Substitutions in a minibinder against a GatB/YqeY domain-containing protein

The target was a GatB/YqeY domain-containing protein from Bacillota.

Target sequence: MGLRERLDEDLKAALRAKDQRRLAVIRGVKAAILAEETKGTRTSLDDDGIVGVLSKEIKQRRDAIPDFRRGNRPDLVEQAEAEIAILEEYLPAPLSPAELEALVEEAVAETGASGPRDMGKVMGWLRPRTRGRADGKAVADLVKARLGG

Starting binder sequence: EIYILLMEAVYDRYGGPNASIKDFKKALRMLRYIYEDIEEEEKGTPEYEEYTKLAKKLMKKTQKKLEKKLKAQ

All structures and binding effects described here were computed, and none was measured.

(1) With Glu8→Lys engineered into the binder's first helix, the target was predicted to find it a looser partner. Glu8 had grazed target Arg27, whereas the variant could not be placed reliably on the target. A positive charge beside that arginine was probably unfavorable. The starting design remained the running best.

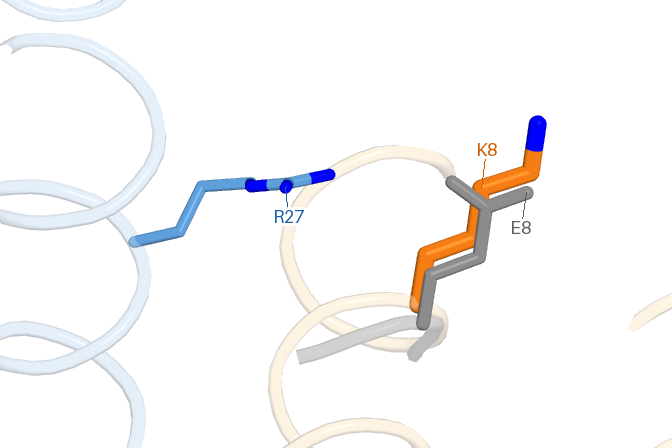
Glu8→Lys beside target Arg27, with the old side chain gray, the new one orange and the target's residues blue. The close-ups each come from a single predicted structure, whose polar contacts are dashed; the text follows the consensus of the predictions, so the two can differ.

(2) Next to the running best, the variant with Glu1→Val, Val10→Met and Ile34→Tyr was predicted to bind far worse. Glu1 had brushed target Leu15, Val10 had brushed target Ala31 and Leu34, and Ile34 had rested against that same leucine. No dependable complex emerged. The larger methionine and tyrosine may have crowded this nonpolar patch, but their effects were not separated.

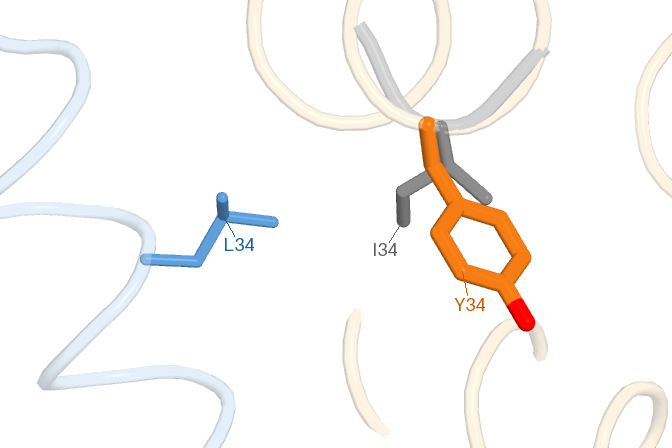
Ile34→Tyr near target Leu34, with the variant laid onto the earlier design's pose.

(3) When Glu67→Ala was introduced into the running best, predicted binding was essentially unchanged. Neither side chain at this third-helix position made a lasting contact with the target, which probably explained the indifference. The substitution was not kept.

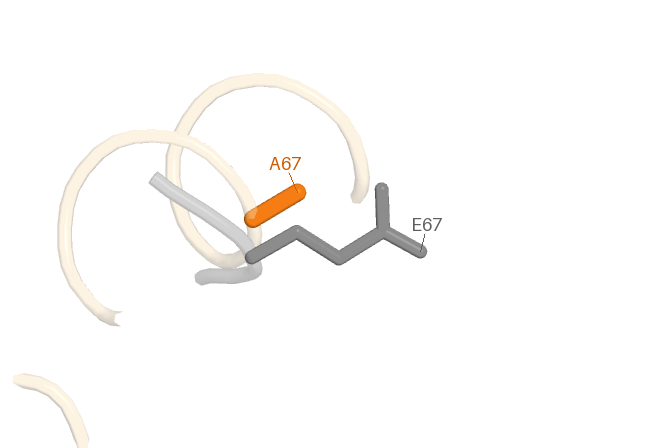
Glu67→Ala, with no target residue close enough to be drawn.

(4) Against the running best, Leu5→Ile, Arg29→Tyr and Glu36→Met were predicted to make a far poorer binder. Leu5 had lain against target Leu11, and Glu36 had skimmed target Arg42. Arg29, in the second helix, had hydrogen-bonded to target Thr38, including its backbone. The variant's placement was uncertain. Losing arginine's flexible hydrogen-bond donor was one plausible cause among the combined changes.

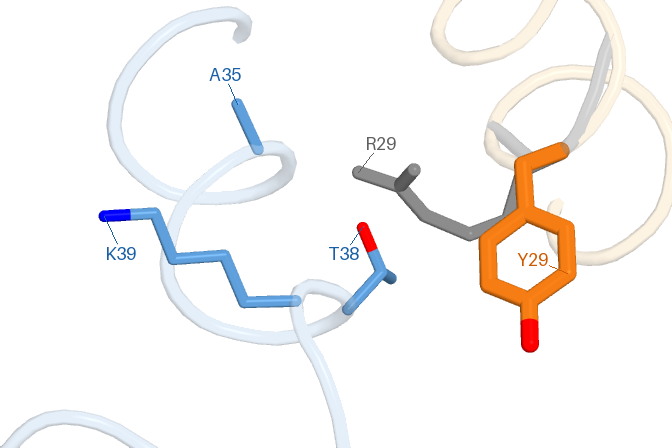
Arg29→Tyr near target Ala35, Thr38 and Lys39, with the variant laid onto the earlier design's pose.

(5) Introducing Ile2→Leu, Phe24→Thr and Ile34→Val raised the binder's predicted affinity. Ile2 had leaned on target Lys12, and Leu2 extended to Asp8 and Leu11 of the same target helix. Binder position 24 had no persistent contact either way, Val34 retained only slight contact with target Leu34, and binder Glu36 gained a salt bridge to target Arg42. Leucine's broader packing may have helped, although it was not tested alone. This variant became the running best.

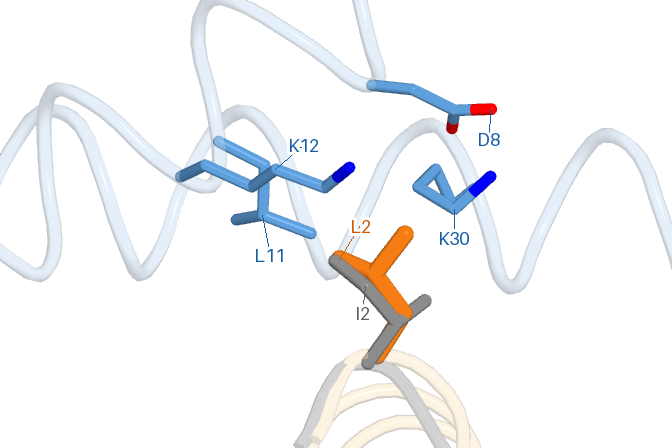
Ile2→Leu among target Asp8, Leu11, Lys12 and Lys30.

(6) With Met30→Leu, predicted binding went down. Both side chains at this second-helix position sat against target Leu34 and Ala35, so the contacts did not explain the loss. Met30 was retained.

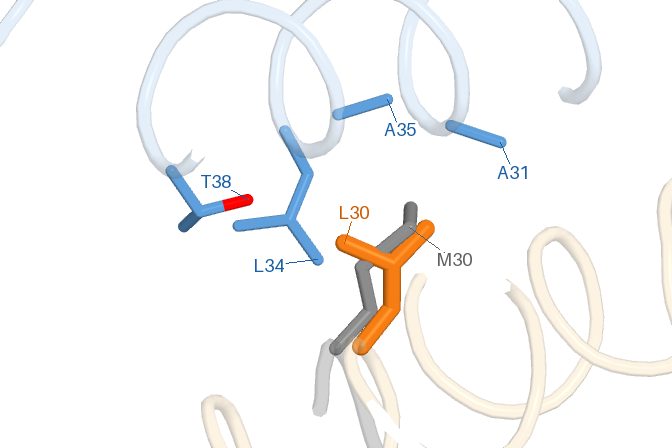
Met30→Leu facing target Ala31, Leu34, Ala35 and Thr38.

(7) With Glu42→Lys in the binder, the target was expected to find it much the same partner. This second-helix position had no sustained target contact before or after, so the reversed charge presumably had little to act on. The running best stood.

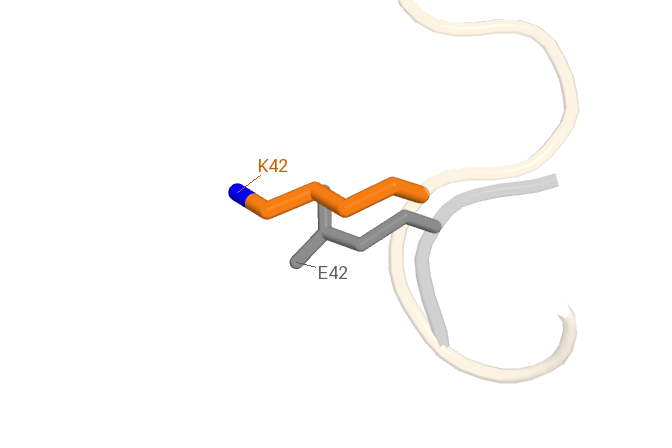
Glu42→Lys, with no target residue near enough to be shown.

(8) The variant carrying Arg13→Leu, Tyr14→Ser and Glu36→Ala was modelled as binding far worse than the running best. Arg13 had formed a salt bridge with target Glu57 and a hydrogen bond to the backbone of target Gly28. Tyr14 had covered target Ala31 and Ala35, and Glu36 had paired with target Arg42. No trustworthy arrangement was found, plausibly because charge pairing and aromatic packing were removed together.

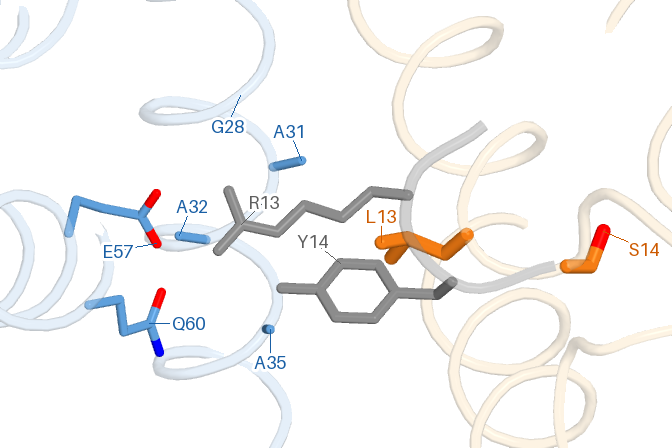
Arg13→Leu and Tyr14→Ser near target Gly28, Ala31, Ala32, Ala35, Glu57 and Gln60.

(9) When Leu6→Gln was introduced into the running best, predicted binding was greatly weakened. Leu6, in the first helix, had nestled against target Lys30 and Leu34, and the variant lacked a well-defined bound position. A polar amide was probably a poor match for the leucine and the hydrocarbon stem of the lysine. Leu6 stayed.

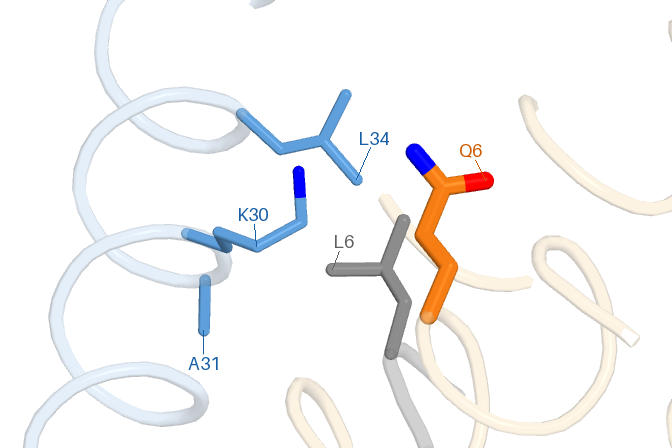
Leu6→Gln beside target Lys30, Ala31 and Leu34.

(10) Glu1→Ser, Ala9→Gly and Arg13→Lys were together predicted to yield a better binder than the running best. Ser1 gave up a marginal contact with target Leu15. Ala9 had pressed against target Arg27, whereas Gly9 only brushed target Arg27 and Ala31. Lys13 preserved the salt bridge to target Glu57 and lay against target Gly28 instead of hydrogen-bonding to it. Smaller side chains may have let the helices settle together, but the contacts gave no clear reason for the gain. All three substitutions were carried forward.

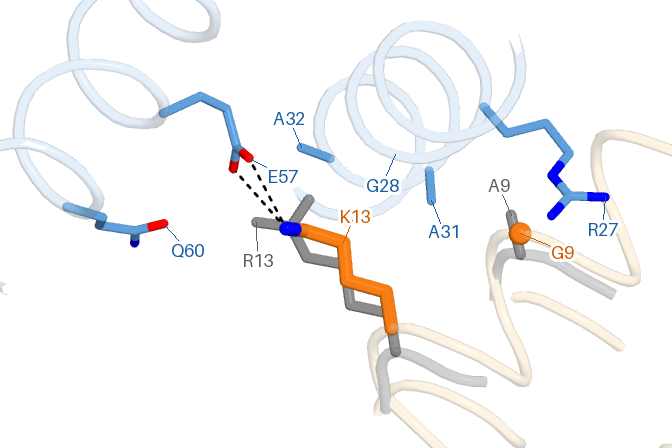
Arg13→Lys and Ala9→Gly near target Arg27, Gly28, Ala31, Ala32, Glu57 and Gln60.

(11) Introducing Leu5→Arg sharply lowered the computed affinity. Leu5 had fitted against target Leu11, Leu23 and Arg27, whereas the variant could not be positioned with confidence. Arginine likely suffered from bringing a charge into a largely nonpolar site beside another positive residue. The substitution was discarded.

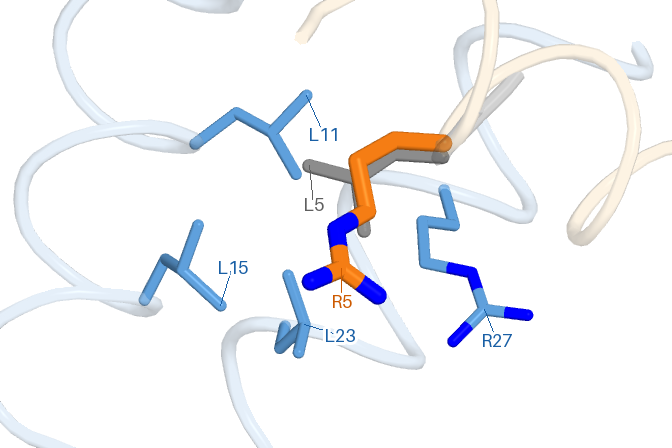
Leu5→Arg among target Leu11, Leu15, Leu23 and Arg27.

(12) With Lys13→Tyr, Arg29→Leu and Met30→Val, predicted binding fell steeply. Tyrosine could not reproduce Lys13's salt bridge to target Glu57, nor leucine the side-chain hydrogen bonding of Arg29 to target Thr38. Valine offered less reach than Met30, which had spanned target Ala31, Leu34 and Ala35. No reliable complex was obtained, and any of these changes could have been responsible.

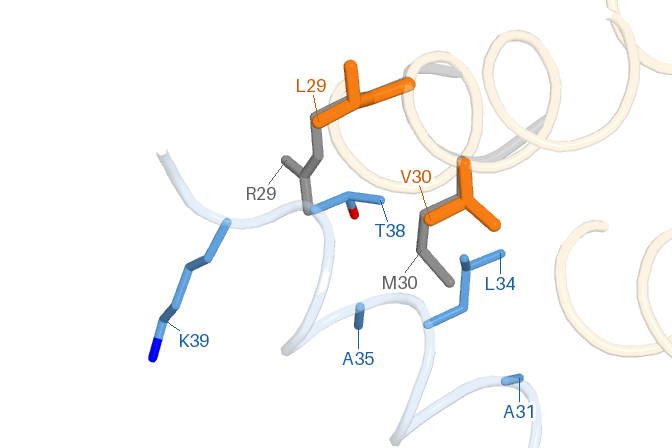
Met30→Val and Arg29→Leu near target Ala31, Leu34, Ala35, Thr38 and Lys39, with the variant laid onto the earlier design's pose.

(13) With Met30→Leu engineered into the current running best, the target was predicted to find it a tighter partner. Leu30 kept methionine's contacts with target Leu34 and Ala35 but lost that with Ala31, which did not account for the gain. The same substitution had been unfavorable in variant 6, before binder positions 1, 9 and 13 changed, suggesting that its effect depended on the surrounding sequence. Leu30 was adopted.

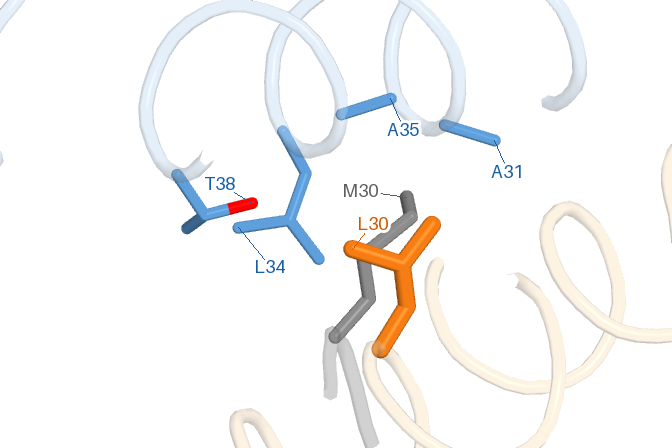
Met30→Leu alongside target Ala31, Leu34, Ala35 and Thr38.

(14) Next to the running best, the variant with Tyr14→Ile, Lys26→Phe and Tyr33→His was expected to bind far worse. Tyr14 had covered target Ala31 and Ala35, and Lys26 had grazed the latter. Tyr33 had lain across target Leu34, Thr38 and Arg42, hydrogen-bonding to the arginine. The variant's binding mode was unresolved. Altered packing around the target alanines or the more polar histidine might have contributed.

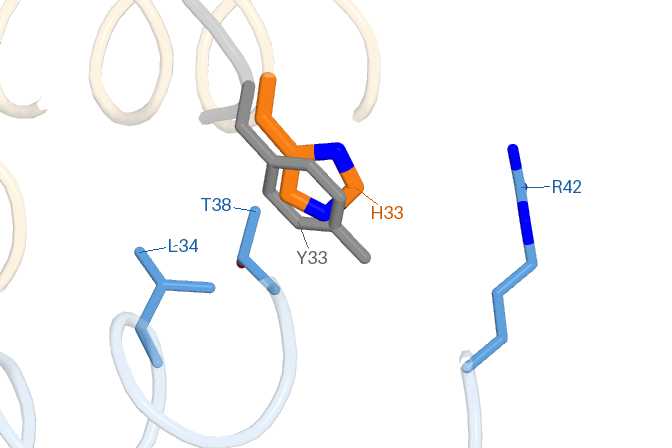
Tyr33→His near target Leu34, Thr38 and Arg42.

(15) When Lys26→Leu was introduced into the running best, computed binding stayed about the same. Leucine turned a glancing contact with target Ala35 into firmer packing, and binder Arg29 settled against target Thr38. The added nonpolar contact apparently counted for little here, and Lys26 was retained.

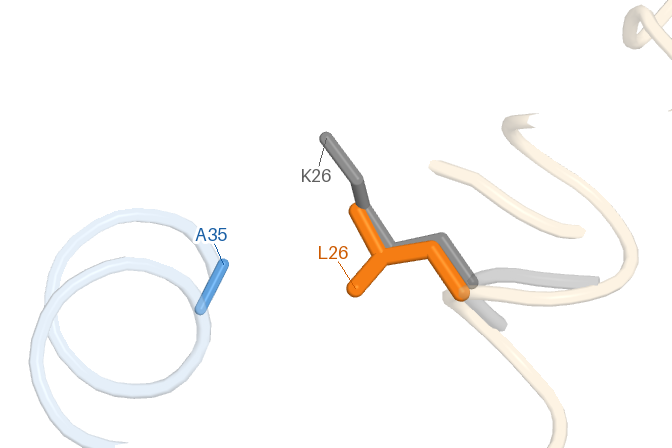
Lys26→Leu beside target Ala35.

(16) Against the running best, Asp12→Ser, Tyr14→Arg and Lys26→Glu were predicted to leave a far poorer binder. Asp12 had formed a salt bridge with target Arg27, Tyr14 had rested on target Ala31 and Ala35, and Lys26 had skimmed that last residue. The variant had no convincing placement. Removing the salt bridge and putting a charge in place of the ring over the alanines were both plausible, unseparated causes.

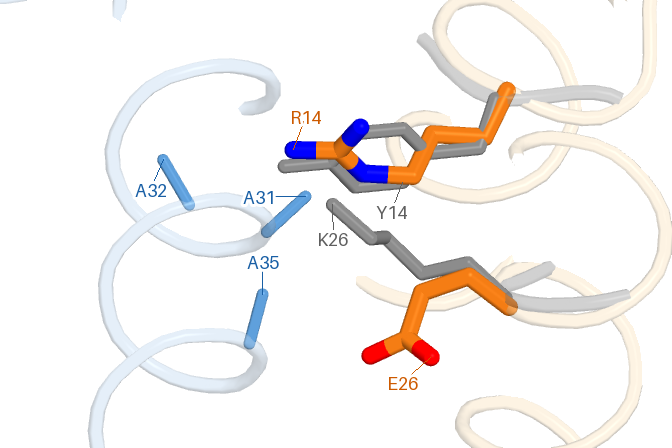
Tyr14→Arg and Lys26→Glu near target Ala31, Ala32 and Ala35, with the variant laid onto the earlier design's pose.

(17) Introducing Tyr33→Ile raised the predicted affinity. Isoleucine stayed against target Thr38 but gave up tyrosine's contacts with target Leu34 and Arg42, including the hydrogen bond. Binder Asp37 gained a salt bridge to target Arg42, so the smaller side chain may have freed that arginine for a charged partner. This variant became the running best.

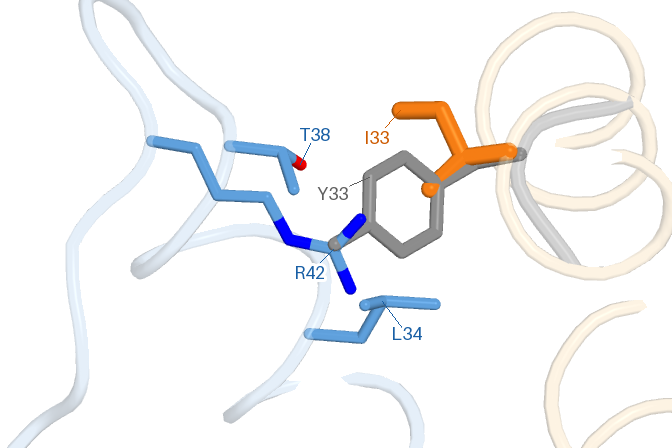
Tyr33→Ile near target Leu34, Thr38 and Arg42.

The best design overall carried Glu1→Ser, Ile2→Leu, Ala9→Gly, Arg13→Lys, Phe24→Thr, Met30→Leu, Tyr33→Ile and Ile34→Val. It was predicted to bind far better than the starting design, with a confidently modelled interface.

Final binder sequence: SLYILLMEGVYDKYGGPNASIKDTKKALRLLRIVYEDIEEEEKGTPEYEEYTKLAKKLMKKTQKKLEKKLKAQ

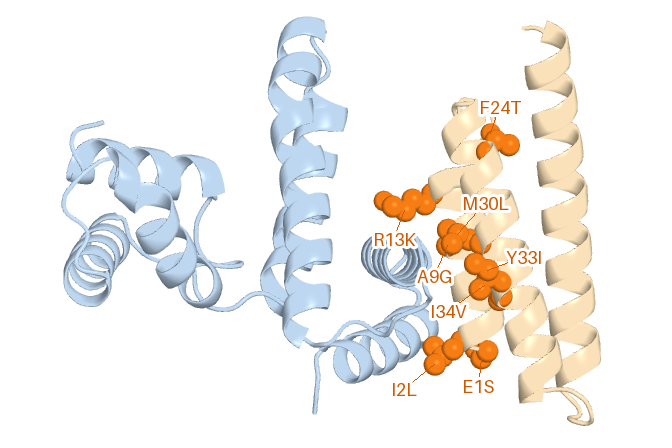
The whole final complex, with the target pale blue, the binder pale orange and side chains that differ from the start as orange spheres.

The predictions favored nonpolar packing from the binder's first two helices. Leu5 met target Leu11, Leu15 and Arg27, and Leu6 met target Lys30 and Leu34; a charge at position 5 or an amide at position 6 was strongly disfavored. Leu2 lay against target Asp8 and Lys12, Val10 and Tyr14 against target Ala31, and the compact Ile33 against target Thr38. Leu30 covered target Leu34 and Ala35, although its advantage over methionine depended on the background.

Around this packing, the predictions favored complementary polar groups: acidic Glu8 and Asp12 for target Arg27, acidic Asp37 for target Arg42, basic Lys13 for target Glu57 despite nearby target Arg61, and Arg29 for hydrogen bonds to target Thr38. They argued against a positive charge at binder position 8. They also disfavored every variant that removed Asp12, Tyr14, Arg29 or the positive charge at position 13, though each of those carried other substitutions as well.